The target is a tail assembly protein from an unclassified Sextaecvirus.

Target sequence (possibly one domain): MARKKQITIKLEDAQGEVKEYKAGKIMARTTRDAMKMYSQFEQVDEKGNPVLSEVEQIDLMIELVADSIFRREDEVTYDSILDGVESDKLTDVLQECIMNAMGISEEDVKEVEEGK

Starting nanobody binder, numbered sequentially like the target: QVQLVESGGGLVQPGGSLRLSCAASGSIVGAVSNGWYRQAPGKQRELVAHILSVVWTIYADSVKGRFTISRDNAKNTVYLQMNSLKPEDTAVYYCNEQESSLEALLRGLGSPDGSWGQGTQVTVSS

Here is the predicted structure of the unmutated complex.
Amino acid sequence: MARKKQITIKLEDAQGEVKEYKAGKIMARTTRDAMKMYSQFEQVDEKGNPVLSEVEQIDLMIELVADSIFRREDEVTYDSILDGVESDKLTDVLQECIMNAMGISEEDVKEVEEGK
Amino acid sequence: QVQLVESGGGLVQPGGSLRLSCAASGSIVGAVSNGWYRQAPGKQRELVAHILSVVWTIYADSVKGRFTISRDNAKNTVYLQMNSLKPEDTAVYYCNEQESSLEALLRGLGSPDGSWGQGTQVTVSS
């Protein structure tokens, strides 16, 4: 059985120093919060367009990471994520944290299912 | 049942660009996710890009920064813009549509149970 990957986030502080934070053990609350978030992403209107805007989906991802995954880290907050992650890297950072919390390896998702 | 038809493949020189299109017909209205996959001779089919949501798109590391996947819901069409093409990008490119759900993500992308197009050849050669 492969071991679960350690969940970390790197944030640049106001002084330009990059600090790394580690999430604690992922408990059922975080798994449930992630399932709830993803179910909101799945909602479409009668024309097939997402009900949630891009900004709304990003905010839900940040909130999941800050308030659930890293809930024991006082310095990992909605604001510290937005201020500490470069804009072109935000979604990658959030995706990695969330996938790891859900027990999904990004490498396994990238492999075509036939070979697994 | 959905039917997927790829187009836009061809022969292009290294450094060139191509735009692939995948038109879906007969699809059921609902939450689906879409992707592009490729298979070179003698290799297994691999992920190129997959759209999970408007903010959650997965790219193979080898194409990040060069390829962009997008979807036009009004036309029920998925695009793959391929820039800075390399000989290594030579392959048959397949579009995919599968159920958009957490369960599907946990099973892995590119499921045999999803819908697949017939493929379009992309050849990058001098």

All structures and binding changes here are a computational model's predictions, not observations.

## Round 1: V55D

The binder's V55, in CDR2, rests against target E54, Q57 and I58. Is binding predicted to be weaker or stronger with V55D?

Result: Weaker. The model finds no reliable placement for this variant. The swap probably costs nonpolar packing, and a negative charge beside target E54 is unlikely to help.

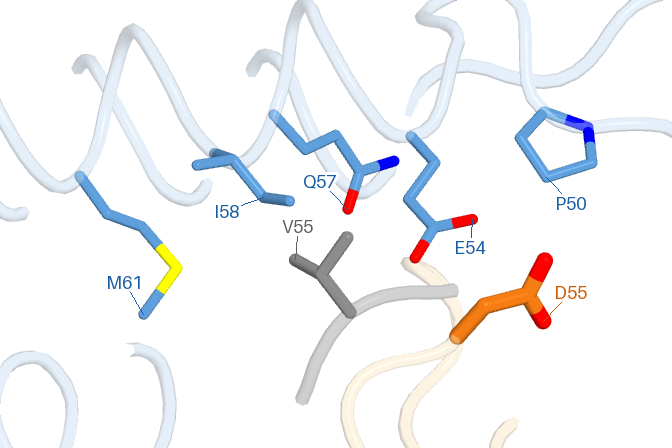
V55D laid onto the earlier pose near target E54, Q57 and I58, with the old side chain gray, the new one orange and target residues blue. Dashes in these pictures mark polar contacts in a single prediction; the text counts only contacts that most of the models share.

## Round 2: G30L

Binder G30, in CDR1, only grazes target V44. Evaluate G30L: is it modelled as a better binder, a worse binder, or equivalent?

Result: Equivalent. Leucine settles against V44, and elsewhere binder S100 gains a hydrogen bond to target E42 while binder L102 loses target M102. The added packing may be too peripheral to matter.

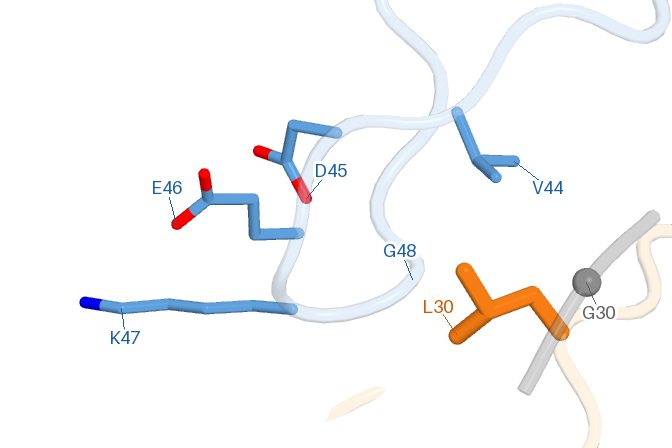
G30L beside target V44, D45 and E46.

## Round 3: V55N

V55N replaces the binder valine that lies on target E54, Q57 and I58. Should it be considered a predicted downgrade from the running best?

Result: Yes, a downgrade. The modelled complex is again uncertain. Asparagine is neutral, so charge alone cannot explain both swaps here; the position appears to need a nonpolar side chain.

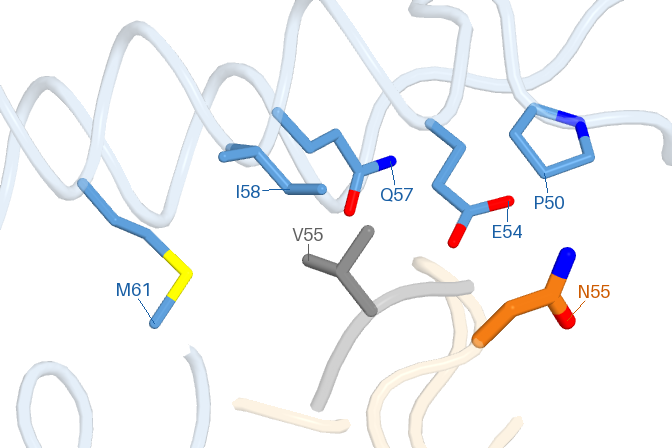
V55N laid onto the earlier pose near target E54, Q57 and I58.

## Round 4: W56R

Binder W56, in CDR2, nestles among target Y38, M61, Q95, I98 and M99. Should we expect weaker or stronger binding with W56R?

Result: Much weaker. No dependable binding arrangement emerges. A likely reason is the cost of pushing a charge into a largely hydrophobic pocket.

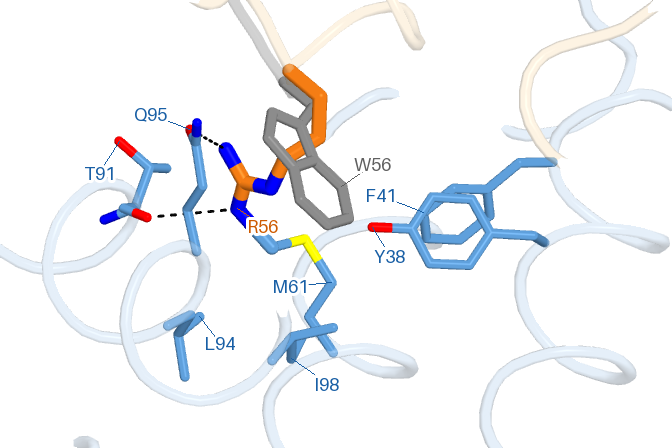
W56R with target Y38, M61, Q95 and I98.

## Round 5: S111A

Binder S111, in CDR3, hydrogen-bonds to target E113. Is S111A predicted to be better, worse, or equivalent?

Result: Equivalent. Alanine makes no lasting contact, but binder G110 gains a backbone hydrogen bond with target V109, and the S100 and L102 changes of round 2 recur. The serine's bond seems dispensable or easily compensated.

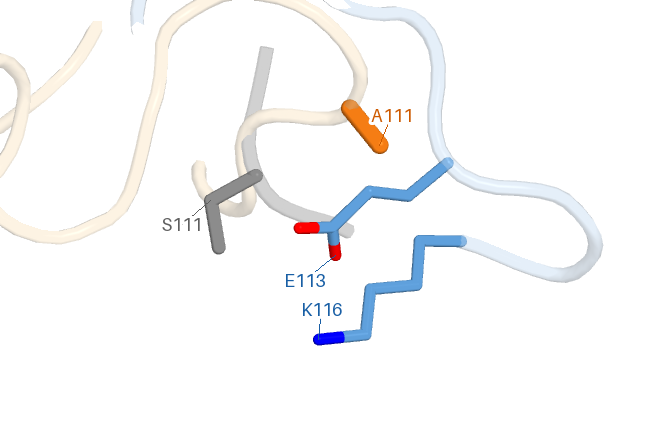
S111A near target E113 and K116, with the old binder laid onto the new pose.

## Round 6: S101W

Binder S101, in CDR3, just brushes target Y38 and E42. Does the model make S101W a downgrade?

Result: No, essentially a lateral move. Tryptophan spreads over target Y38, F41 and E42, with the same S100 and L102 changes as before. There is room for a large ring, but the contacts do not explain why it brings no gain.

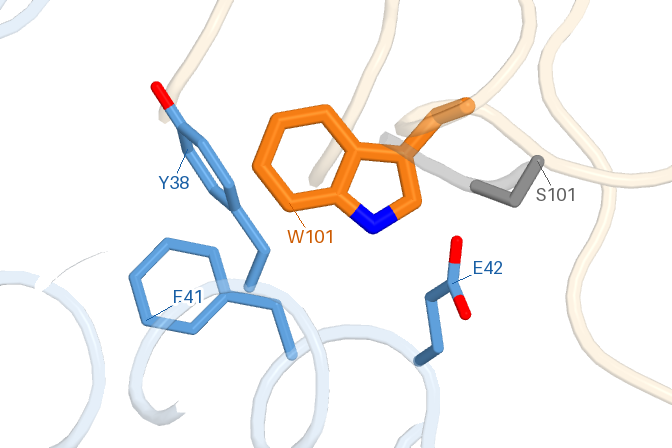
S101W near target Y38, F41 and E42, with the old binder laid onto the new pose.

## Round 7: W56Q

W56Q puts glutamine where the binder's tryptophan meets target Y38, M61, Q95, I98 and M99. Is predicted binding weaker or stronger?

Result: Neither. Glutamine keeps contact with Y38, M61 and Q95 and adds a hydrogen bond to Y38, which may offset losing I98 and M99. Binder L102 again leaves target M102. The ring is thus replaceable, suggesting that arginine's problem is its charge or shape.

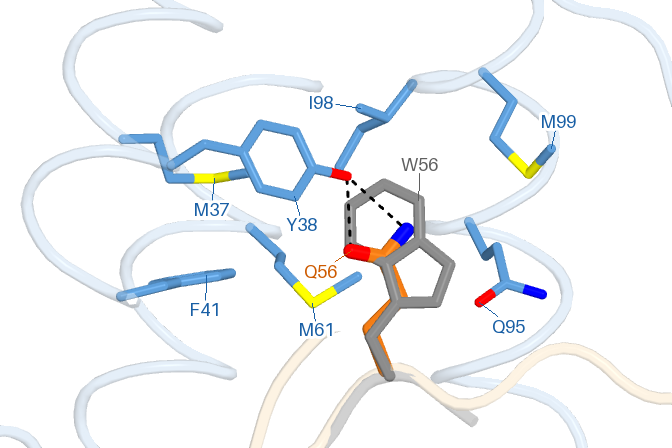
W56Q among target Y38, M61, Q95, I98 and M99.

## Round 8: I58E

Binder I58, in CDR2, leans on target K110. Evaluate I58E: a better, worse, or equivalent binder in the model?

Result: Worse binder. The model cannot place it with confidence. Glutamate might seem a good partner for lysine, but isoleucine's nonpolar bulk probably matters more than a possible salt bridge.

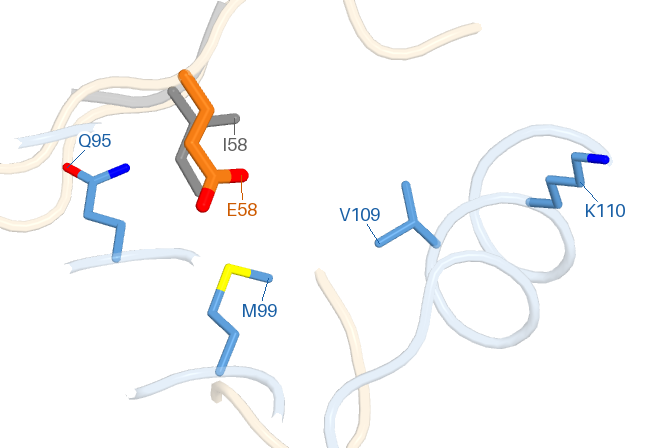
I58E near target V109 and K110.

## Round 9: I58A

I58A shortens that same binder isoleucine, which touches target K110. Is this a predicted downgrade?

Result: Yes, a downgrade. Its placement is uncertain too. Alanine adds no charge, so the two swaps together point to a need for a sizeable hydrophobic side chain.

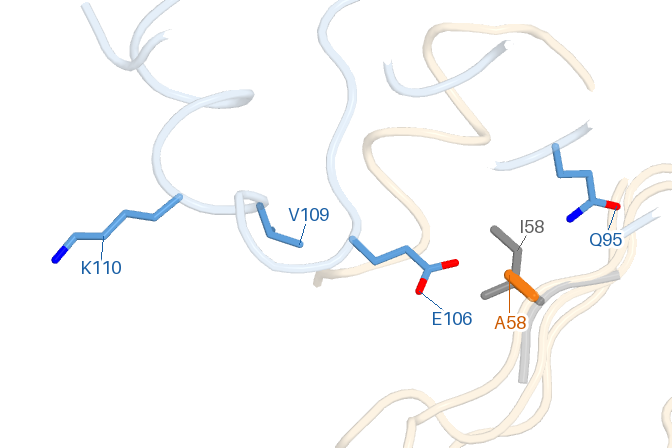
I58A near target E106, V109 and K110.

## Round 10: V54L

Binder V54, in CDR2, sits against target P50, E54 and Q57. Is the binder with V54L computed to be weaker or stronger?

Result: Stronger, and it becomes the running best. Leucine keeps those partners, reaches target S53 and gains a backbone hydrogen bond to Q57. Elsewhere, binder Q44 meets target E114 and binder L102 loses target M102. The longer side chain probably fits better where the target's loop meets a helix.

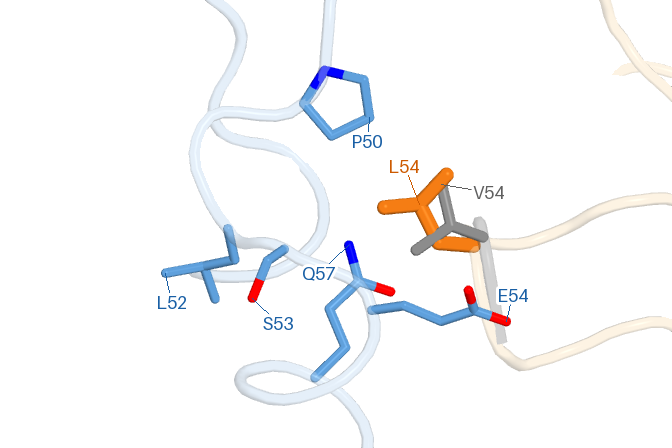
V54L against target P50, S53, E54 and Q57.

## Round 11: L102I

In the running best, binder L102 in CDR3 contacts target Y38, and its backbone hydrogen-bonds to target E42. Is L102I expected to be better, worse, or equivalent?

Result: Better binder, so L102I joins V54L. Isoleucine keeps both interactions and adds packing on target F41 and E42. Binder E103 and L106 now meet Y38, and binder R107 bonds to the backbone of target M102, while binder S101 and L105 lose contacts. Branching nearer the backbone may seat the loop better on this helix.

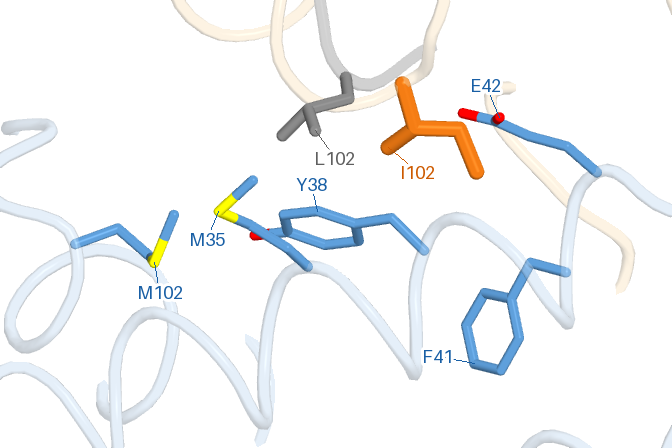
L102I against target Y38, F41 and E42.

## Round 12: S101D

Binder S101 now makes only glancing contact with target E42. Should S101D count as a predicted downgrade?

Result: Yes, a downgrade. The aspartate gains a backbone hydrogen bond to E42 but brings two negative charges together. Binder I102 loses its packing on E42, and binder V55 slips off target F41 and M61. Since tryptophan is tolerated here in an earlier design, repulsion is a likelier cause than size.

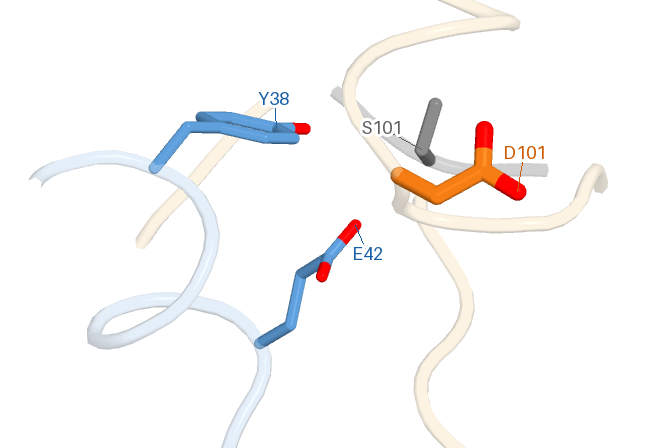
S101D near target Y38 and E42.

## Round 13: L109G

Binder L109, in CDR3, lies against target V109. Weaker or stronger: what is predicted for L109G?

Result: Weaker. Glycine hardly reaches V109. Binder V55 loses target M61, binder I58 loses target K110, and a salt bridge from binder K64 to target D92 disappears. Removing a hydrophobic contact and making the loop more flexible may loosen the wider interface.

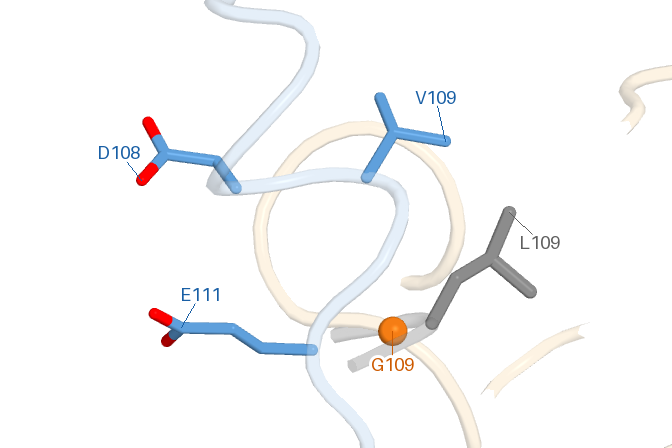
L109G near target D108, V109 and E111.

## Round 14: R107Y

Binder R107, in CDR3, hydrogen-bonds to the backbone of target M102 and touches target I104. Is R107Y modelled as better, worse, or equivalent?

Result: Worse binder. Tyrosine finds no stable partner. Binder S101 regains a backbone bond to target E42, but binder I102 loses packing on target F41 and E42, and binder E103 leaves target Y38. Arginine may help position this stretch of the loop.

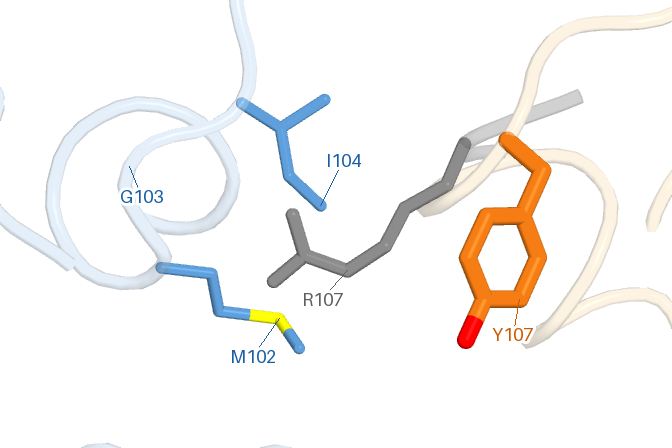
R107Y near target M102, G103 and I104.

## Round 15: E103L

Binder E103, in CDR3, presses on target Y38 and M102. Is E103L a predicted downgrade from the running best?

Result: No, an upgrade, and it is carried forward with V54L and L102I. Leucine touches the same residues, and its nonpolar side chain probably suits an aromatic ring and a methionine better than a carboxylate does. Binder P112 gains contact with target E113, though the K64 salt bridge and R107 hydrogen bond are lost.

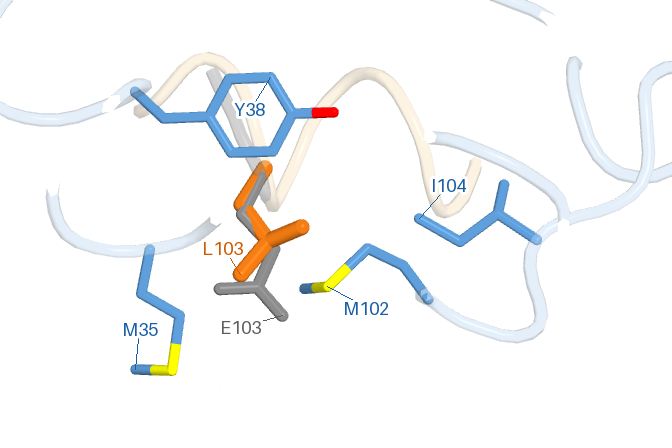
E103L among target M35, Y38, M102 and I104.

## Round 16: R107L

Binder R107 now only skims target M102, I104 and D108. Should we expect weaker or stronger binding with R107L?

Result: Weaker. Leucine contacts I104 and binder L103 reaches target M35, but L103 loses target M102, and binder Y37 and P112 lose target V112 and E113. Arginine's own contacts do not explain its value; loop positioning or attraction to this acidic target could account for both swaps here.

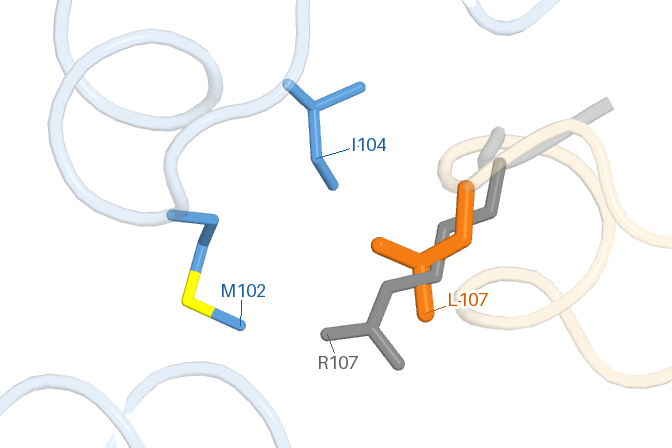
R107L near target M102 and I104.

## The resulting design

The overall best is V54L/L102I/E103L, predicted to bind far better than the start, with a confidently modelled interface.

Its sequence: QVQLVESGGGLVQPGGSLRLSCAASGSIVGAVSNGWYRQAPGKQRELVAHILSLVWTIYADSVKGRFTISRDNAKNTVYLQMNSLKPEDTAVYYCNEQESSILALLRGLGSPDGSWGQGTQVTVSS

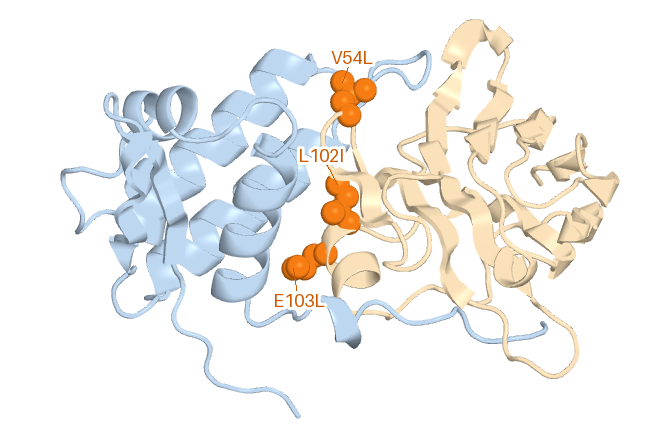
The whole final complex, with the target pale blue, the binder pale orange and the changed side chains as orange spheres.

## What this target wants

The predictions favor nonpolar packing from CDR2 and CDR3. In CDR2, they favor leucine at binder position 54, against target P50 through Q57, valine at 55, and isoleucine at 58, which ends up on target V109. Position 56, in the pocket lined by target Y38, M61 and Q95, accepts tryptophan or glutamine.

In CDR3, they favor isoleucine at 102, on target Y38, F41 and E42, and leucine at 103, on target Y38 and M102. Binder R107 and L109 are worth keeping, although neither makes a firm contact in the final model. Extra bulk at 30 or 101 brings no predicted gain, and the hydroxyl at 111 appears optional.

The predictions argue against aspartate or asparagine at binder position 55, arginine at 56, glutamate or alanine at 58, a negative charge at 101 beside target E42, tyrosine or leucine at 107, and glycine at 109.